# Reshaping a nanobody against ribonuclease VapC

The target is the bacterial ribonuclease VapC: MVFVDTSAFLARYLRNDQFHGAALTIWRGLERSEARLYTSNFVLDETLTLLGRRANYAFAAERGAAIYASQALRILRPDEADERVALELFAKYADQRVSFTDAVSFALMRRHRLERAFSFDRHFAHAGFAVVDN

The starting nanobody, numbered sequentially along its chain: QVQLQESGGGLVQPGGSLRLSCAASGFTSIIGFLSWVRQAPGEGREWVSSIWIGDSPTYYADSVKGRFTIARDNVKNTLYLLMDSLKSDDTAVYYCAKSRRFPETSDAIDYWGQGTQVTVSS

Predicted structure:
């Protein structure tokens, strides 16, 4: 079970991303192992917005449609209690410049007992999750 | 395979300085923590310092803050520990380590080097 963060999506879809090659390797490994993949609607909001800005909005819309149609990826949605936990985590990590999207991801991962993250950012590893590597 | 090889240990007087090096090879990943962990004779392993791969924030144990500096040379793929104001309590085998999680405990470490001895004595 692996939680997929914004940086993992961006690295896959943007050829000029510094992590593009590493991302393709990790994505292929997860597909071959038939790993159960999770993300959140907050991550997808951030992802699609950034894809639109860094590539173009037609591309972002096409990728969004494919992500929402995927049967290999479950989209988690925080409830109000998750959002309150996320606010506490956001305050806890303020000096580390952790985004609110990351804080929501941490809250969802804790509630769903997800220990592994696909992310190129230090924040998941610093929070105690194991980042997926090659 | 990830391989970590420490060097630069030796005998030094109290108040002296030493620079440890760790040559890292066998990984193409640019994510995770590189760390120094030490073990004094008859003691458990003690986390000393960490850096996120890519020259991101550094982290230090309270016992070494202000005296030790962790650094990485991305070109040479080498991790350093610059040790100043050394004390006899710093006598230990120093290990280079790589982890996918922040290494609060030794169990979080995925790869270990072989260690280099640092001895601080008058």
């Amino acid at each position: 079970m692996v939680f997929v963060d914004t940086s993992a999506f961006l690295a896959r879809y943007l050829r000029n991303d510094q992590f593009h090659g590493a991302a393709l390797t990790i994505w292929r490994g997860l597909e071959r192992s038939e790993a159960r993949l999770y993300t959140s609607n907050f991550v997808l909001d951030e992802t699609l917005t950034l894809l639109g800005r860094r590539a173009n909005y037609a591309f972002a819309a096409e990728r969004g449609a494919a992500i929402y149609a995927s049967q290999a990826l479950r989209i988690l949605r925080p409830d109000e209690a998750d959002e309150r936990v996320a606010l506490e985590l956001f305050a806890k990590y303020a000096d580390q410049r952790v985004s609110f999207t990351d804080a929501v991801s941490f809250a969802l991962m804790r509630r769903h007992r997800l220990e592994r993250a696909f992310s190129f950012d230090r924040h998941f590893a610093h929070a105690g999750f194991a980042v997926v590597d090659n | 395979q990830v391989q970590l090889q420490e060097s630069g240990g030796g005998l030094v007087q109290p108040g002296g300085s030493l620079r440890l090096s760790c040559a890292a090879s066998g990984f193409t990943s640019i994510i995770g923590f590189l760390s120094w962990v030490r073990q004094a004779p008859g003691e458990g392993r003690e986390w000393v310092s960490s850096i996120w791969i890519g020259d991101s924030p550094t982290y230090y144990a309270d016992s070494v803050k202000g005296r030790f500096t962790i650094a990485r040379d991305n070109v040479k793929n080498t991790l350093y520990l610059l040790m100043d104001s050394l004390k006899s309590d710093d006598t230990a085998v120093y290990y280079c380590a790589k982890s996918r999680r922040f290494p609060e405990t030794s169990d979080a470490i995925d790869y270990w080097g072989q260690g280099t001895q640092v001895t601080v004595s008058s």

All structures and binding outcomes here are computed predictions, untested by experiment.

## Trial 1: R101Q

The binder's Arg101, in CDR3, forms a salt bridge with target Glu115, hydrogen-bonds to the Gly128 backbone and touches Ala130. Is R101Q predicted to strengthen or weaken binding?

Prediction: Neither; binding stays about the same. Gln101 keeps only the Ala130 contact, suggesting the salt bridge is dispensable. The starting design remains the parent, the best design so far.

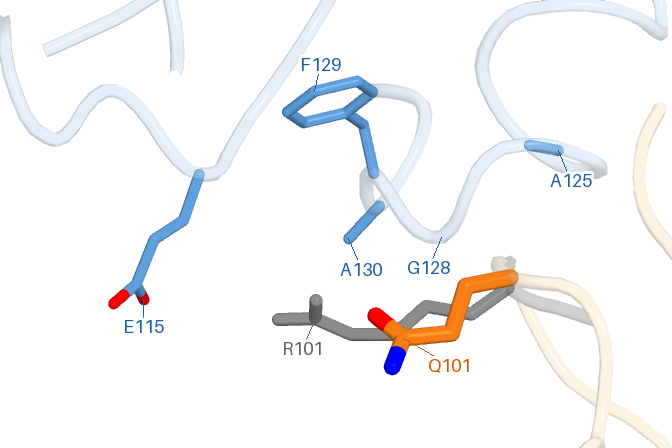
R101Q near target Glu115 and Ala130, with the old side chain gray, the new one orange and target residues blue. Dashes in these pictures mark polar contacts in a single prediction; only those that persist from model to model count as bonds in the text.

## Trial 2: P57V

In CDR2, Pro57 rests against target Arg122. Is the P57V variant a weaker or stronger partner?

Prediction: Stronger, it appears, and it becomes the parent. Val57 touches the same arginine, so the contacts alone don't explain the gain.

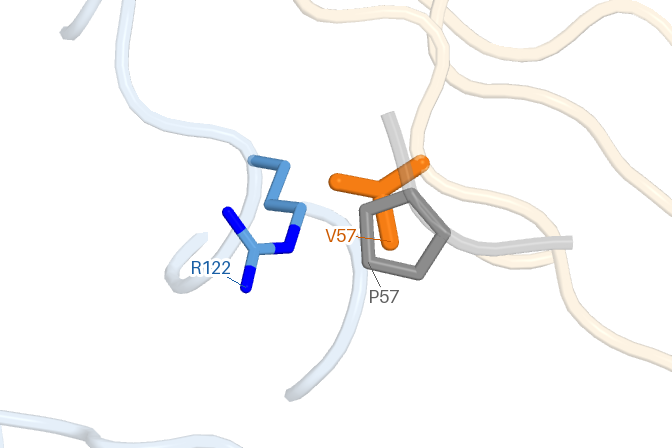
P57V beside target Arg122.

## Trial 3: T28Q

Thr28, in CDR1, just grazes target Asn134. What does T28Q do to binding strength?

Prediction: It is essentially unaffected, and the parent stays. Gln28 makes no lasting contact, so this position probably matters little.

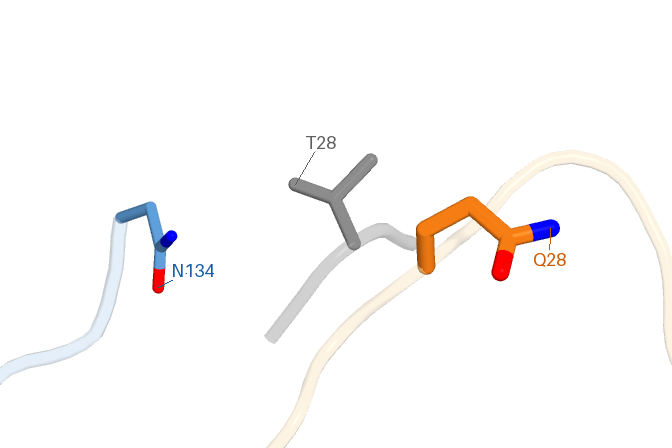
T28Q near target Asn134.

## Trial 4: W52Q

Trp52, in CDR2, lies against target Asp121, Arg122, Ala125 and Val131. Is W52Q likely to harm binding?

Prediction: Yes, severely, so Trp52 stays. The variant cannot be placed reliably on the target. Glutamine probably cannot fill the space of the broad indole ring.

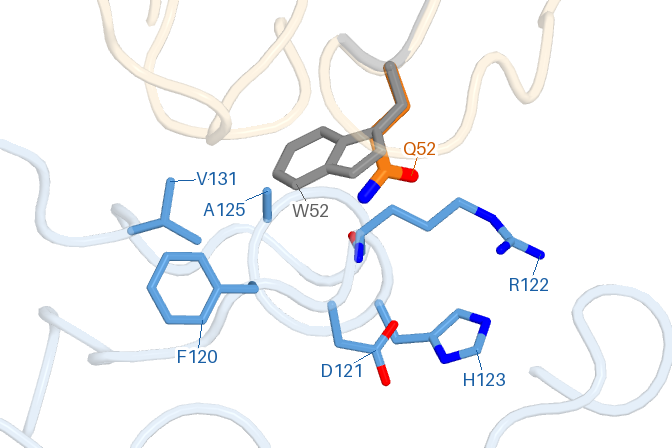
W52Q overlaid on the parent's pose, near target Asp121, Arg122, Ala125 and Val131.

## Trial 5: I30F+F102Q

Ile30 in CDR1 touches target Phe19. Phe102 in CDR3 leans on target His126 and shares a backbone hydrogen bond with Ala125. Would you expect I30F+F102Q to loosen the binder's hold?

Prediction: Yes, greatly, and neither change is kept. Both new residues retain those contacts. Losing the ring at 102 or crowding position 30 could be responsible, but this trial cannot separate them.

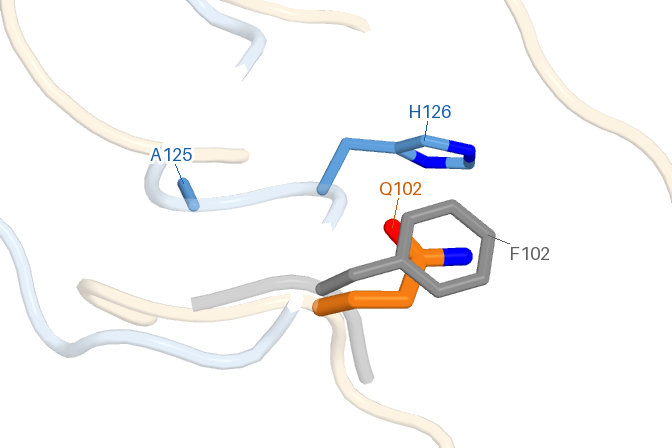
F102Q beside target Ala125 and His126.

## Trial 6: G54I+Y59F

In CDR2, Gly54 has no stable contact, while Tyr59 hydrogen-bonds to target Arg122 and touches His126. Following G54I+Y59F, how does the binder compare with the parent?

Prediction: It binds better, and both changes carry forward. Ile54 reaches target Phe19 and Phe120, while Phe59 sits against Arg122 and His126 without the hydrogen bond. Elsewhere, binder Ser29 meets target Asp133 and binder Arg100 leaves target Ala130. Added hydrophobic packing may help, though neither change is tested alone.

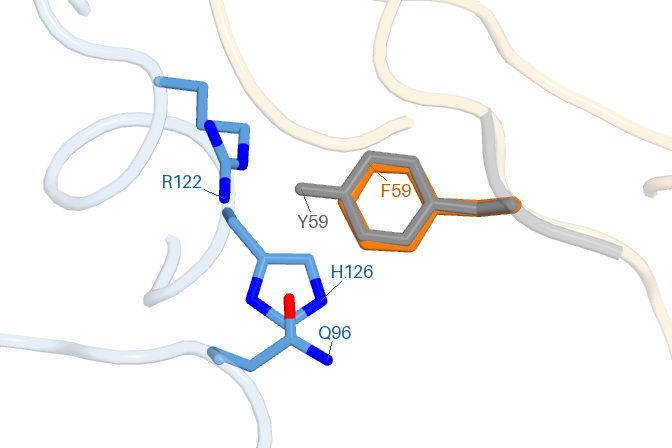
Y59F among target Gln96, Arg122 and His126.

## Trial 7: F59Q

The binder's Phe59 now contacts target Arg122 and His126. Is F59Q predicted to strengthen or weaken binding?

Prediction: It weakens binding sharply, so Phe59 stays. Gln59 trades that packing for a hydrogen bond to His126. Binder Arg100 regains target Ala130, and binder Arg101 its Glu115 salt bridge, but these apparently cannot replace an aromatic face.

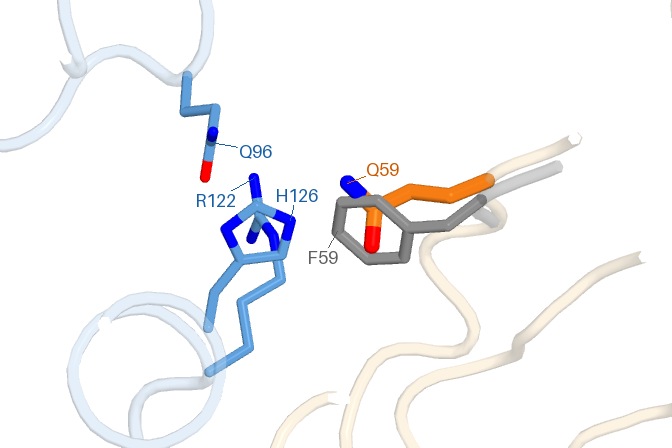
F59Q among target Gln96, Arg122 and His126.

## Trial 8: V57P

The binder's Val57 touches target Arg122, and V57P restores the original proline. Is this variant a weaker or stronger partner?

Prediction: Much weaker, it appears, so Val57 stays. Pro57 still touches Arg122 and binder Arg101 regains target Glu115, but binder Asp55 loses its salt bridge to Arg122. Proline's constrained backbone may shift CDR2 away from that pairing.

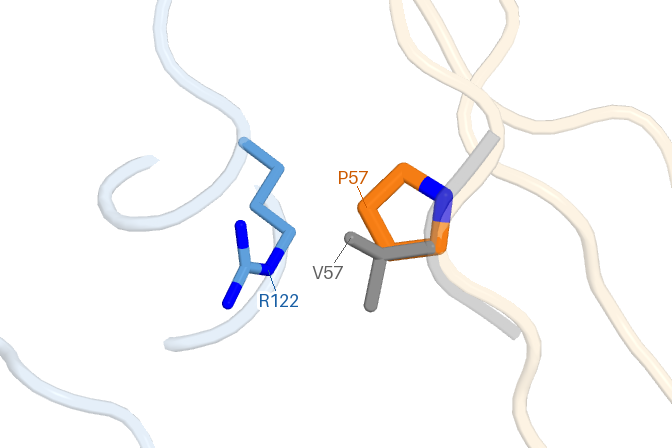
V57P beside target Arg122.

## Trial 9: R100K+R101N

In CDR3, Arg100 pairs backbone to backbone with target Val131 and touches Asp133. Its neighbor Arg101 hydrogen-bonds to target Gly128's backbone and lies against Gly128 and Ala130. How does R100K+R101N affect binding strength?

Prediction: It decreases greatly, and both changes are dropped. No convincing bound arrangement emerges. Shorter side chains may support the loop less well, but either change could be responsible.

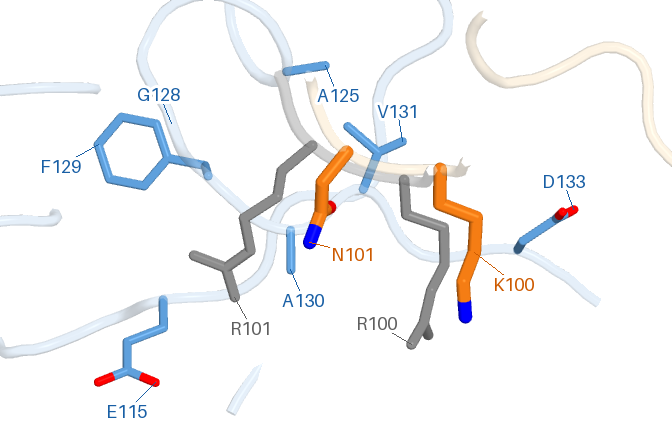
R100K+R101N near target Gly128, Ala130, Val131 and Asp133.

## Trial 10: S29R

Ser29, in CDR1, touches target Asp133. Is S29R likely to harm binding?

Prediction: No, it is likely neutral, and the parent stays. Arg29 only brushes target Ala22 and Asn134. Binder Lys98 gains a salt bridge to Asp133 while binder Ile30 loses target Phe19, shifts that may cancel.

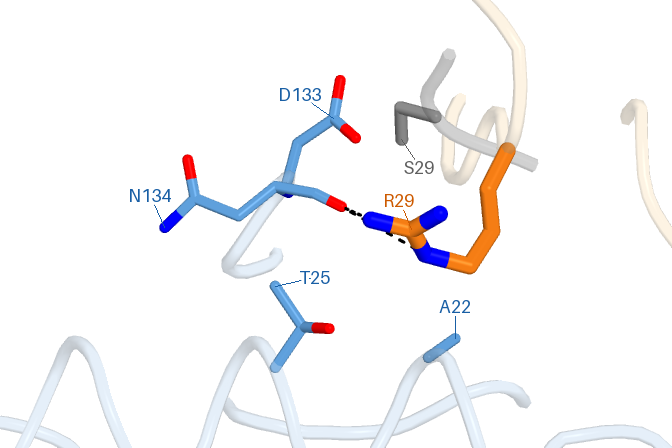
S29R near target Ala22, Asp133 and Asn134.

## Trial 11: R100Y

The binder's Arg100 has a backbone hydrogen bond with target Val131 and rests on Asp133. Would you expect R100Y to loosen the hold?

Prediction: No, it tightens it, and this becomes the parent. Tyr100 keeps the backbone bond, packs against both residues and hydrogen-bonds to Asp133, although binder Ser29 loses its packing there. A ring with a polar tip seems suited to this partly greasy, partly acidic spot.

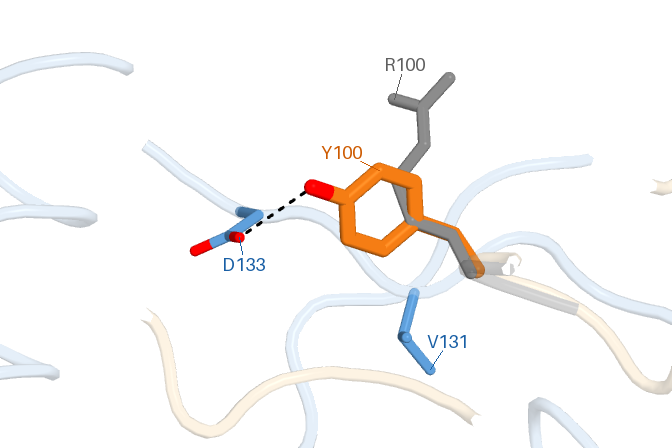
R100Y beside target Val131 and Asp133.

## Trial 12: D55W

Asp55, in CDR2, forms a salt bridge with target Arg122. Following D55W, how does the binder compare with the parent?

Prediction: It binds far worse, so Asp55 stays. The variant's position on the target is uncertain. Lost charge pairing, added bulk or both may be the cause.

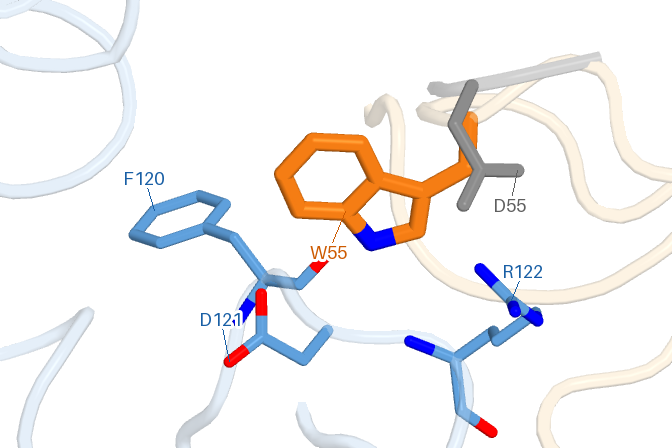
D55W overlaid on the parent's pose, near target Phe120, Asp121 and Arg122.

## Trial 13: Y100F+F102L

The binder's Tyr100 contacts target Val131 and hydrogen-bonds to Asp133, while its Phe102 engages target Ala125 and His126. Is Y100F+F102L predicted to strengthen or weaken binding?

Prediction: It weakens binding greatly, and neither change is kept. Both positions retain their backbone bonds and packing partners, but Phe100 lacks the Asp133 hydrogen bond, and binder Ile31 loses contact with Asp133. The missing hydroxyl, the missing ring at 102 or both could matter.

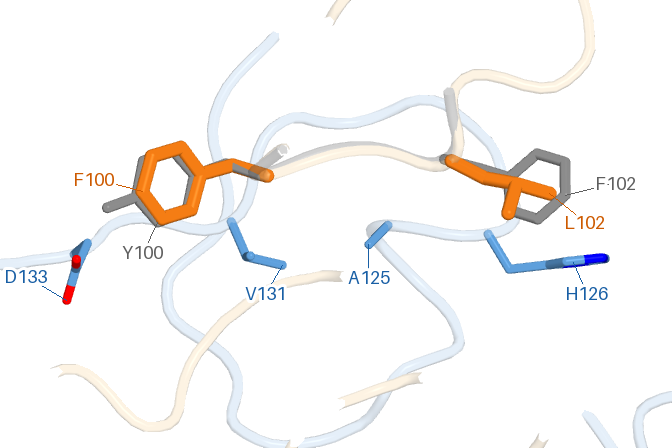
Y100F+F102L near target Ala125, His126, Val131 and Asp133.

## Trial 14: R101L

The binder's Arg101 lies along target Gly128 and Ala130, hydrogen-bonding to the glycine's backbone. Is the R101L variant a weaker or stronger partner?

Prediction: Far weaker, it appears, so Arg101 stays. There is no dependable model of the complex. Leucine's side chain cannot hydrogen-bond, and this site may prefer polar groups.

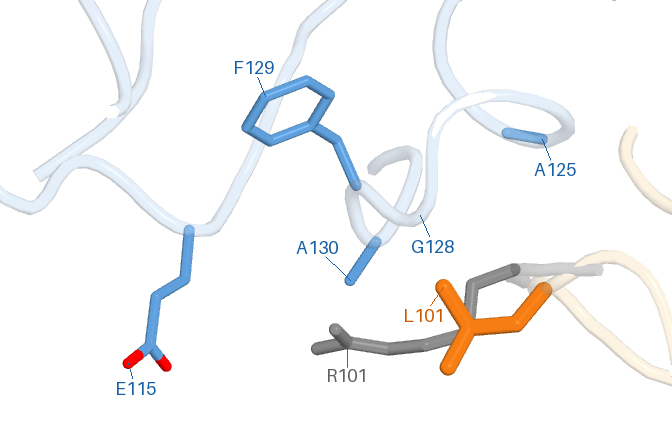
R101L near target Glu115, Gly128 and Ala130.

## Trial 15: R101F

R101F puts an aromatic ring where the binder's Arg101 meets target Gly128 and Ala130. What is the impact on binding strength?

Prediction: It falls steeply, and the parent stays. Again the binder finds no reliable placement. Since glutamine is tolerated in the starting design, length and polarity may matter more here than charge.

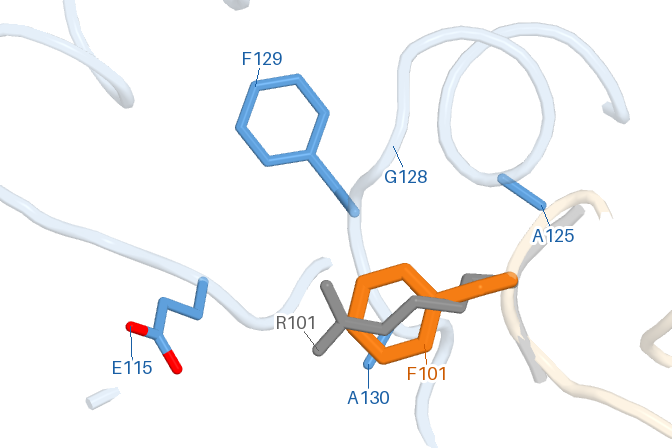
R101F near target Glu115, Gly128 and Ala130.

## What VapC wants from a binder

The best design carries G54I+P57V+Y59F+R100Y. It has a confidently modelled interface and is predicted to bind far better than the start.

Its sequence: QVQLQESGGGLVQPGGSLRLSCAASGFTSIIGFLSWVRQAPGEGREWVSSIWIIDSVTFYADSVKGRFTIARDNVKNTLYLLMDSLKSDDTAVYYCAKSYRFPETSDAIDYWGQGTQVTVSS

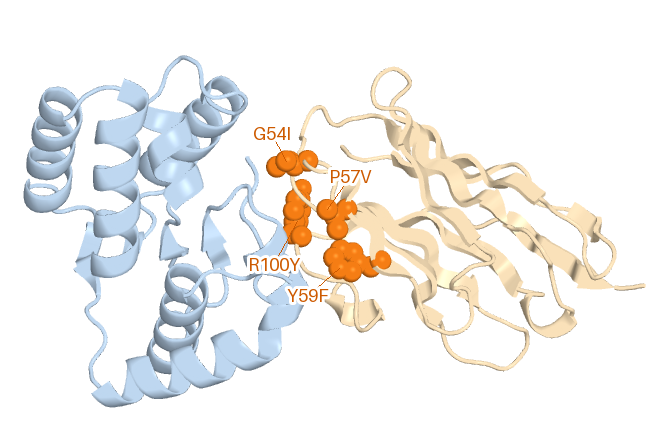
The final complex, with the target pale blue, the binder pale orange and side chains that differ from the start as orange spheres.

Around target Arg122, Ala125 and His126, the predictions favor aromatic rings at binder positions 52 and 59, an acidic Asp55 to pair with the arginine, and valine at 57. Binder Phe33 also lines this patch, while Ile30, Ile31 and Ile54 cover target Phe19 and Phe120, though none of these four is tested alone.

In CDR3, the favored design pairs its backbone with target Val131 and Ala125. It offers Tyr100 to target Asp133, keeps a long polar side chain at 101, and probably benefits from the ring of Phe102, which is only changed in combination.

The predictions argue against glutamine at 52 or 59, proline at 57, tryptophan at 55 and hydrophobic residues at 101. Longer side chains at the peripheral positions 28 and 29 appear to add nothing.